The binder covers a mixed surface on a bacterial SRPBCC domain-containing protein. Helices, strands and loops of the target bring together tryptophans, methionines, a leucine and a phenylalanine, along with polar and charged residues, many of them acidic.

Target sequence: MKNSHRNSALKIVRKFDVAPEKVFDAFTKPEAMRVWWTSDTEFDIDLKVGGQWTITREENDMTLTMTGEYLEVDPPHRLKYTIAMPQFSPNSDVIMIDIKPDRKGCVVTFVQTGKDIAAELHELPEGAVSESEKGWQQGFDLMAAAWKNKQE

Starting design, a 92-residue helical minibinder: MRKQRKKNALEFAKYAVSGMIEMLEKGKSLKDVEDYVTIPPLYQIFGRVQVQFKEDPLIKKALDLIGAEPDDKEELLKQAKEVKKLLEKELS

A model of the two together, with the target as the first chain:
């Protein structure tokens, strides 16, 4: 029996009732990122091809850091960047985000590829959802909840 | 680098377990504890630690506790304190 969790990429497709610009901002603008990264997170964003991004959360005696480099920046429809957690892994993965208009909202395709996500998916029991997917999906849920609260 | 990353993973596990203990002692619900441990970037970091240190039985024990869906606050608190003691000894 083939193990369905041997895919090398994590793919998430979500539909939202907001314009593509709202989703793009939620991945690139600190004020919108705080909606799903918590208010005590620091952001250092150089939003251009070759620019670096860093997300830092200071908690007690531990600093948690995620960082990467932008590979494609095409607002509001496409963002591609590397993602690393060098405190825990020597590897970088790549995230691609494609945002297409759909009536008055949008459809977002999120893809993560690379050694770390591939290894995570390989280790999954059949039918399980990866820890990385749980995290990204919770982020998307927080975004959607925030957008609903602002709509009249 | 790998030795330092293992220390970082043990410290991350201790941080997460300590937060669980604090919330439980303050009378927070099991739902509140679950929401805390799933806030980004924690779940993404859990995935990396899980893959990179799957062979370490203490790290695995801590991650299994963090990812559990418990129905008994007293038992969860007891297990979290046991795991924290082990993590503190390992890091000393």
């Amino acid at each position: 029996m083939k193990n369905s969790h041997r895919n090398s990429a994590l793919k998430i497709v979500r539909k939202f009732d907001v314009a593509p610009e709202k989703v793009f901002d939620a991945f690139t603008k600190p004020e919108a990122m705080r909606v799903w990264w918590t208010s005590d997170t620091e952001f250092d964003i150089d939003l251009k091809v070759g620019g670096q991004w860093t997300i830092t959360r200071e908690e007690n005696d531990m600093t948690l850091t995620m960082t990467g480099e932008y590979l494609e920046v095409d607002p509001p429809h496409r963002l591609k960047y590397t993602i690393a957690m060098p405190q825990f892994s020597p590897n970088s993965d790549v995230i691609m985000i494609d945002i297409k208009p759909d009536r008055k909202g949008c459809v977002v395709t999120f893809v993560q590829t690379g050694k770390d996500i591939a290894a995570e998916l390989h280790e999954l029991p059949e039918g399980a959802v990866s820890e990385s997917e749980k995290g990204w999906q919770q982020g998307f849920d927080l975004m959607a909840a925030a957008w609903k609260n602002k709509q009249e | 680098m790998r030795k330092q990353r293992k220390k970082n993973a043990l410290e991350f596990a201790k941080y997460a377990v300590s937060g669980m203990i604090e919330m439980l002692e303050k009378g927070k619900s099991l739902k509140d504890v679950e929401d805390y441990v799933t806030i980004p970037p924690l779940y993404q970091i859990f995935g990396r630690v899980q893959v990179q240190f799957k062979e370490d039985p203490l790290i695995k024990k801590a991650l299994d506790l963090i990812g559990a869906e418990p129905d008994d606050k007293e038992e969860l608190l007891k297990q979290a304190k046991e795991v924290k003691k082990l993590l503190e000894k390992e890091l000393s």

All structures and outcomes here are computed rather than measured, and real binding may differ. Each trial mutates the template, meaning the best design so far, and is compared with it.

Trial 1. Is P40→M likely to strengthen binding?

Prediction: Yes, likely. In the loop before binder helix 3, proline rests only on target W37. Methionine also reaches target W36, G135 and W136, and its backbone hydrogen-bonds to target Q138. A long, flexible, nonpolar side chain probably fills this tryptophan-rich patch better. The mutation joins the template.

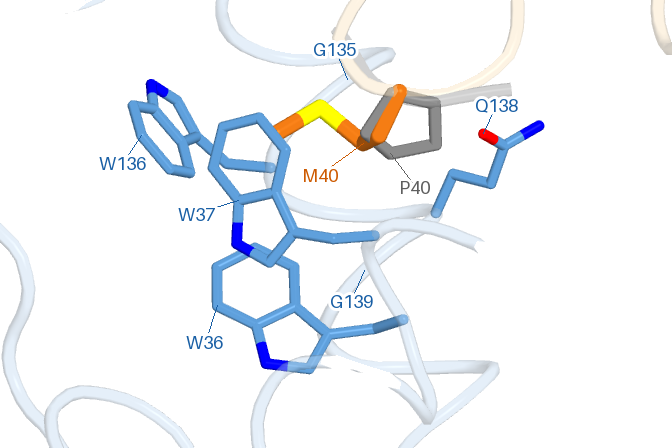
P40→M, with the old side chain in gray, the new one in orange, and target residues including W36, W37 and W136 in blue. Here and below, any dashes link polar atoms that lie close in one sampled model; a bond that most other predictions lack is treated as absent in the text.

Trial 2. Is there reason to worry about combining E11→R, Y15→M, I39→S and F46→H?

Prediction: No, the set should enhance binding. Binder R11 stays against target M62 and adds a hydrogen bond to the backbone of target D61, in an acidic stretch that may prefer arginine to glutamate. Binder M15 loses tyrosine's hydrogen bond to target E59 but reaches target L64, while binder Y36 now bonds to that glutamate. Binder S39 hydrogen-bonds to target R57 and Q138, and binder H46 lies against target E131 as phenylalanine did. No single mutation can be credited, and all four are carried forward.

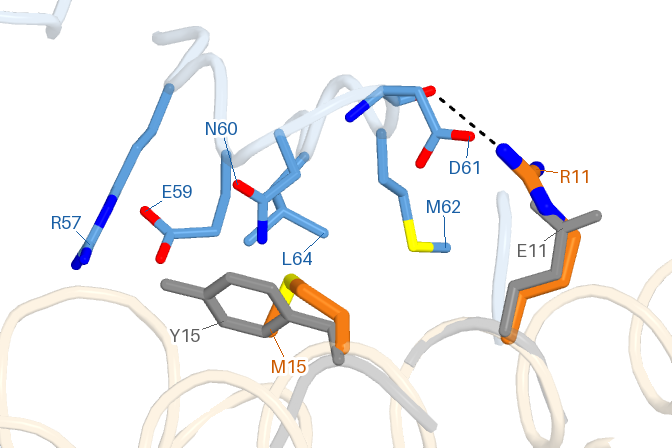
Y15→M and E11→R, with target E59, D61, M62 and L64.

Trial 3. Would the Y43→S variant bind more weakly than the template, or more strongly?

Prediction: More strongly, most likely. On binder helix 3, tyrosine leans on target E131 and K134, whereas serine hardly reaches the target. Binder S39 loses its hydrogen bonds, but binder T38, M40 and P41 gain contacts with target K134, G135 and L64, respectively. Removing the bulky ring may let the neighboring loop settle closer. Serine enters the template.

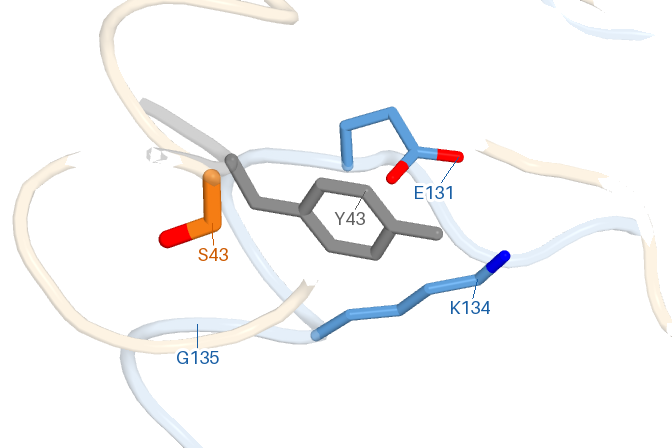
Y43→S, with target E131, K134 and G135.

Trial 4. Would passing over the combination F12→E, P41→V, G47→N and R48→E mean missing a better binder?

Prediction: No, binding is expected to decline sharply. The variant cannot be placed reliably on the target, so its contacts are unknown. In the template, binder F12 sits against target M62 and F88, and binder R48 pairs with target D116. Glutamates would plausibly put charge on a greasy patch and replace an attraction with repulsion, though the other mutations may contribute. The template stands.

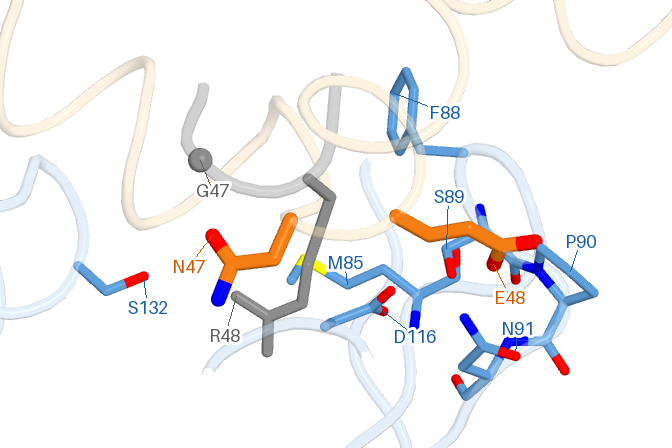
R48→E and G47→N laid onto the template's pose, with target M85, F88 and D116.

Trial 5. Could D35→F, T38→N, S39→I and S92→Q together weaken the interaction?

Prediction: Unlikely; it should stay similar. On binder helix 2, F35 gains packing against target Q138 and L142, while N38 keeps target K134 but loses Q138. These changes may offset each other. Binder position 39 only grazes the target either way, and position 92 makes no lasting contact. None is kept.

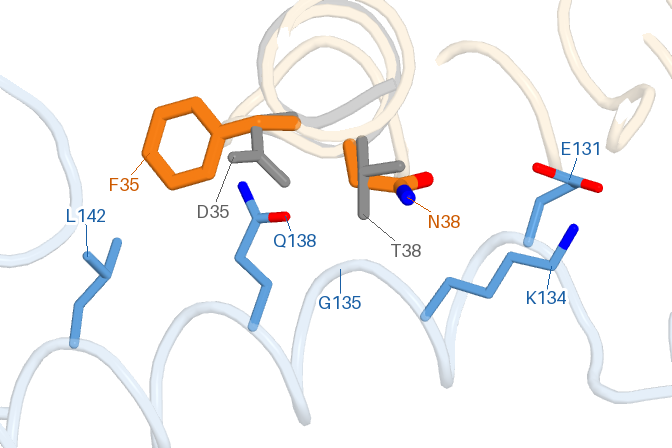
T38→N and D35→F, with target K134, Q138 and L142.

Trial 6. Where does G67→K land relative to the template?

Prediction: On par. Glycine on binder helix 4 scarcely meets target E131 and K134, while lysine extends to rest on that glutamate. The added contact, with no salt bridge, apparently counts for little. The template keeps glycine.

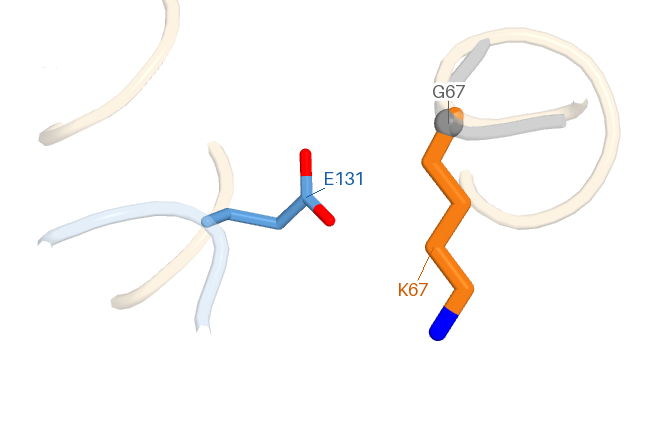
G67→K, with target E131.

Trial 7. Is R48→K likely to strengthen binding?

Prediction: No, it is probably neutral. Like arginine, lysine on binder helix 3 lies against target M85 and forms a salt bridge with target D116. It adds another with target D93, without evident benefit. Either long, positive side chain seems to suit this acidic spot, and arginine stays.

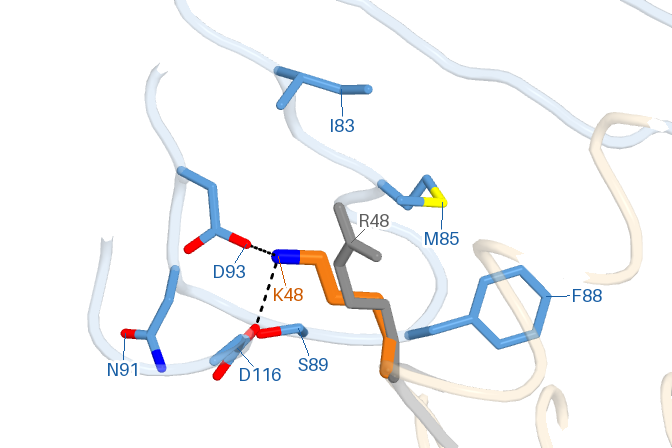
R48→K, with target M85, D93 and D116.

Trial 8. Is there reason to worry about combining F12→I, D35→Y, S43→N and E69→D?

Prediction: Yes, binding is expected to worsen. Binder I12 keeps target F88 but exchanges target M62 for L64, which binder M15 no longer reaches. The shorter binder D69 loses the salt bridge to target K134. Binder Y35 adds packing on target Q138 and L142, and binder N43 on target G135. The losses may outweigh these gains, but no mutation is isolated. The template is unchanged.

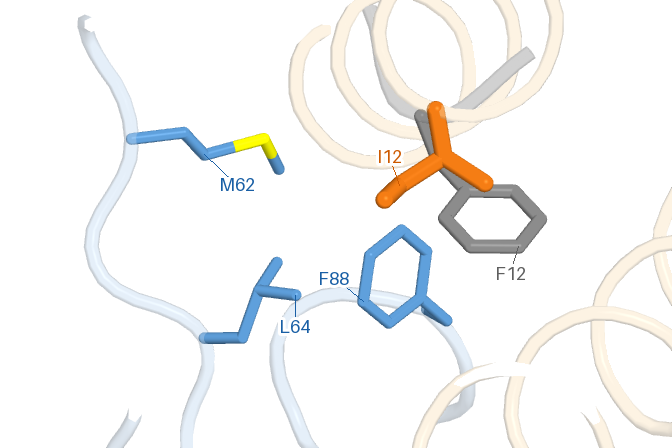
F12→I, with target M62, L64 and F88.

Trial 9. Would the N8→A variant bind more weakly than the template, or more strongly?

Prediction: Probably neither; the two are roughly equal. Asparagine on binder helix 1 touches target Q87 and F88 and hydrogen-bonds to the glutamine's backbone. Alanine retains only the phenylalanine contact, suggesting that the bond is dispensable. The mutation is not adopted.

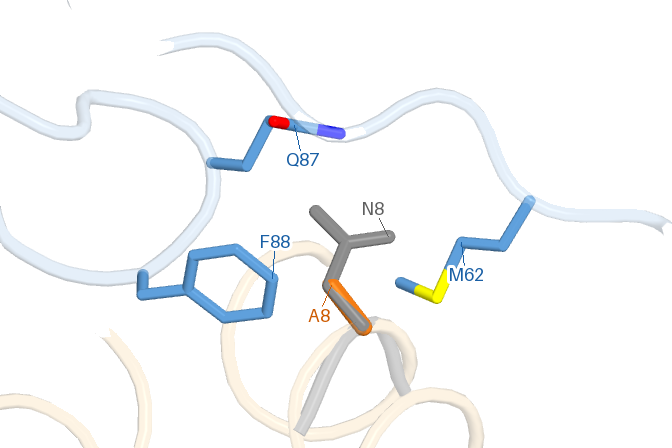
N8→A, with target M62, Q87 and F88.

Trial 10. Would passing over the combination P41→M, G47→H, R48→A and V51→Y mean missing a better binder?

Prediction: No, binding should decline. Binder M41 trades target R57 for I55 and T56, binder H47 gains packing and a hydrogen bond with target E120, and binder Y51 trades target A119 for E123. Meanwhile, binder A48 cannot form the salt bridge to target D116, and binder Q44 loses its hydrogen bond to target W136. Losing these bonds, or proline's rigidity, may cost more than the new contacts return. The template stands.

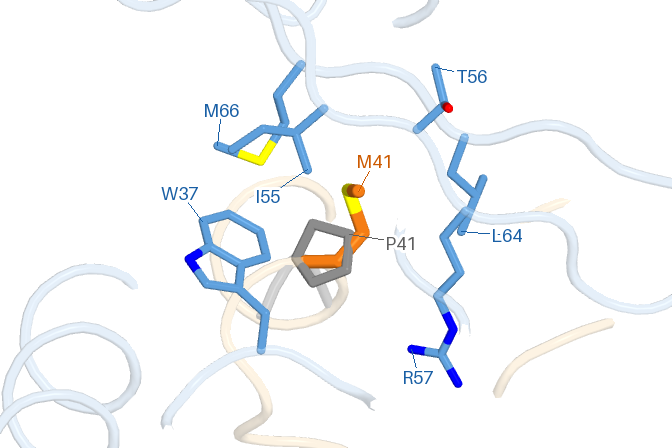
P41→M, with target W37, I55, T56, R57, L64 and M66.

Trial 11. Could L42→V weaken the interaction?

Prediction: Unlikely; it should stay similar. Leucine on binder helix 3 merely brushes target R57 and L64, and valine brushes only the arginine. There is presumably little packing to lose. Leucine remains.

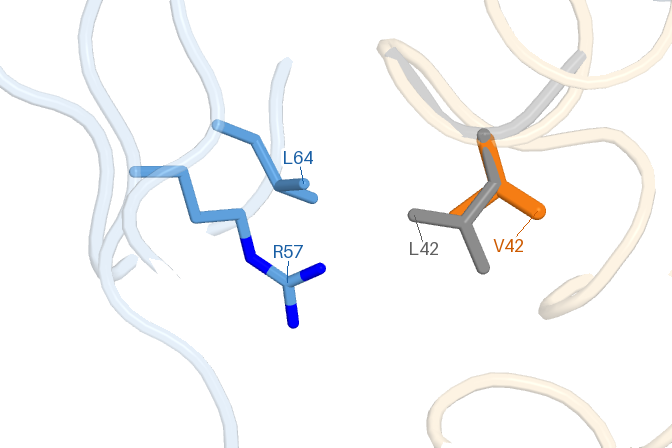
L42→V, with target R57 and L64.

Trial 12. Where does S43→A land relative to the template?

Prediction: On par. Both binder side chains just skim target E131, S132 and G135. Nearby polar bonds appear, including binder S39 to target R57, without a clear benefit. Serine's advantage over tyrosine therefore probably comes from its small size more than its hydroxyl. Serine stays.

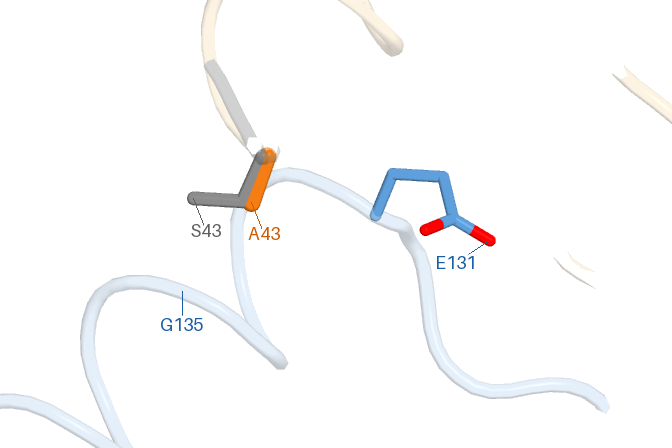
S43→A, with target E131 and G135.

Trial 13. Are N8→K, M40→Y, P41→D and R48→K together likely to strengthen binding?

Prediction: No, they probably weaken it. Binder K8 loses the hydrogen bond to target Q87. Binder Y40 still meets the target's tryptophans but loses target G135 and the backbone bond to target R57. Binder D41 forms a salt bridge with that arginine, yet gives up target L64 and puts a charge against nonpolar target W37 and M66. Since R48→K alone looks neutral and binder position 8 tolerates alanine, the two loop mutations are the likelier causes. None is carried forward.

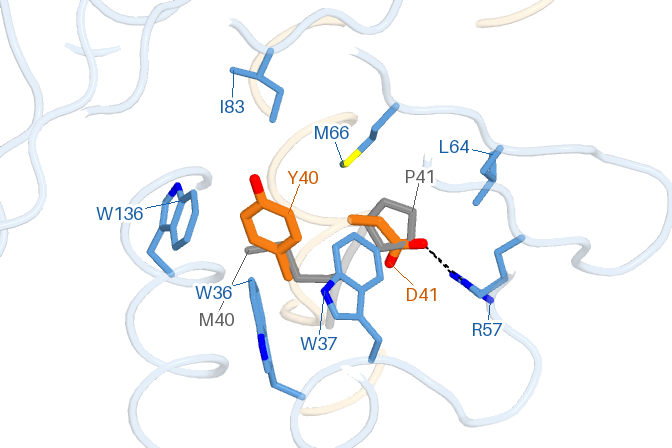
M40→Y and P41→D, with target W36, W37, R57, M66 and W136.

Trial 14. Is there reason to worry about N8→S?

Prediction: No, it seems to leave binding alone. Binder S8 still touches target Q87 and F88 but lacks asparagine's hydrogen bond, again suggesting that this bond matters little. The template keeps asparagine.

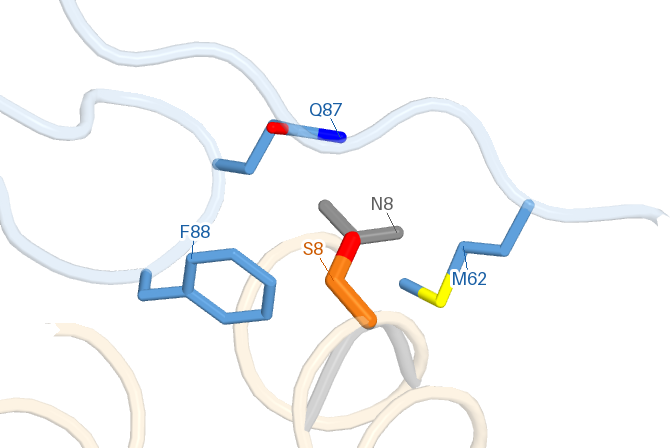
N8→S, with target M62, Q87 and F88.

Trial 15. Would the M15→L variant bind more weakly than the template, or more strongly?

Prediction: Probably neither. On binder helix 1, leucine stays against target E59 and swaps target L64 for M62. One nonpolar contact appears to stand in for another, and methionine is retained.

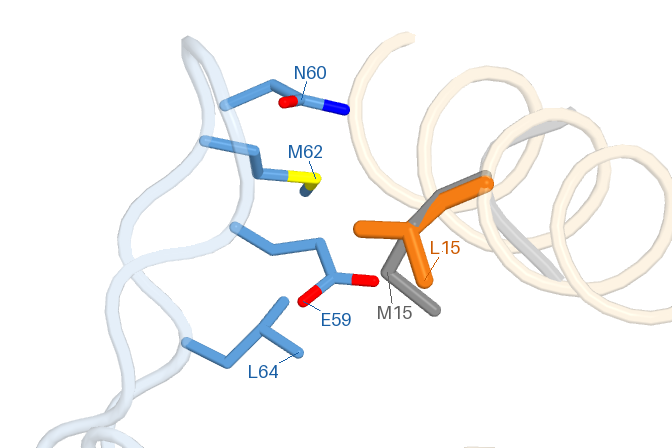
M15→L, with target E59, M62 and L64.

The best design overall is the template from trial 3, carrying E11→R, Y15→M, I39→S, P40→M, Y43→S and F46→H. It is predicted to bind far better than the starting design, and its interface is modelled with confidence.

Final sequence: MRKQRKKNALRFAKMAVSGMIEMLEKGKSLKDVEDYVTSMPLSQIHGRVQVQFKEDPLIKKALDLIGAEPDDKEELLKQAKEVKKLLEKELS

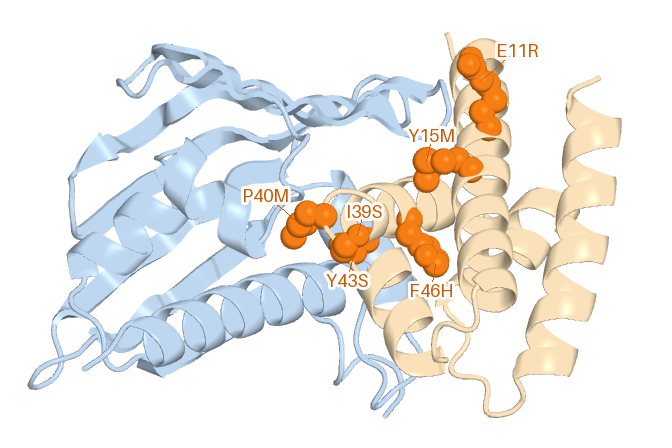
The final complex, with the target in pale blue, the binder in pale orange, and side chains that differ from the start as orange spheres.

The predictions most clearly favor methionine at binder position 40, against target W36, W37 and W136, and a small residue, serine or alanine, at binder position 43. They also favor arginine or lysine at binder position 48 facing target D116, proline at binder position 41, and phenylalanine at binder position 12 against target M62 and F88. Evidence that these three are needed comes only from combined mutations.

In the modelled interface, binder R5, I45 and V49 also gather around target F88, binder Q44 hydrogen-bonds to target W136, and binder K54 and E69 form salt bridges with target E123 and K134, though none is tested alone. Binder position 15 accepts methionine or leucine, and positions 8, 42 and 67 tolerate the single mutations tried.

The predictions argue against proline at binder position 40 and a bulky ring at 43. More tentatively, they discourage acidic side chains at binder positions 12, 41 and 48, where they would face nonpolar or already negative parts of the target.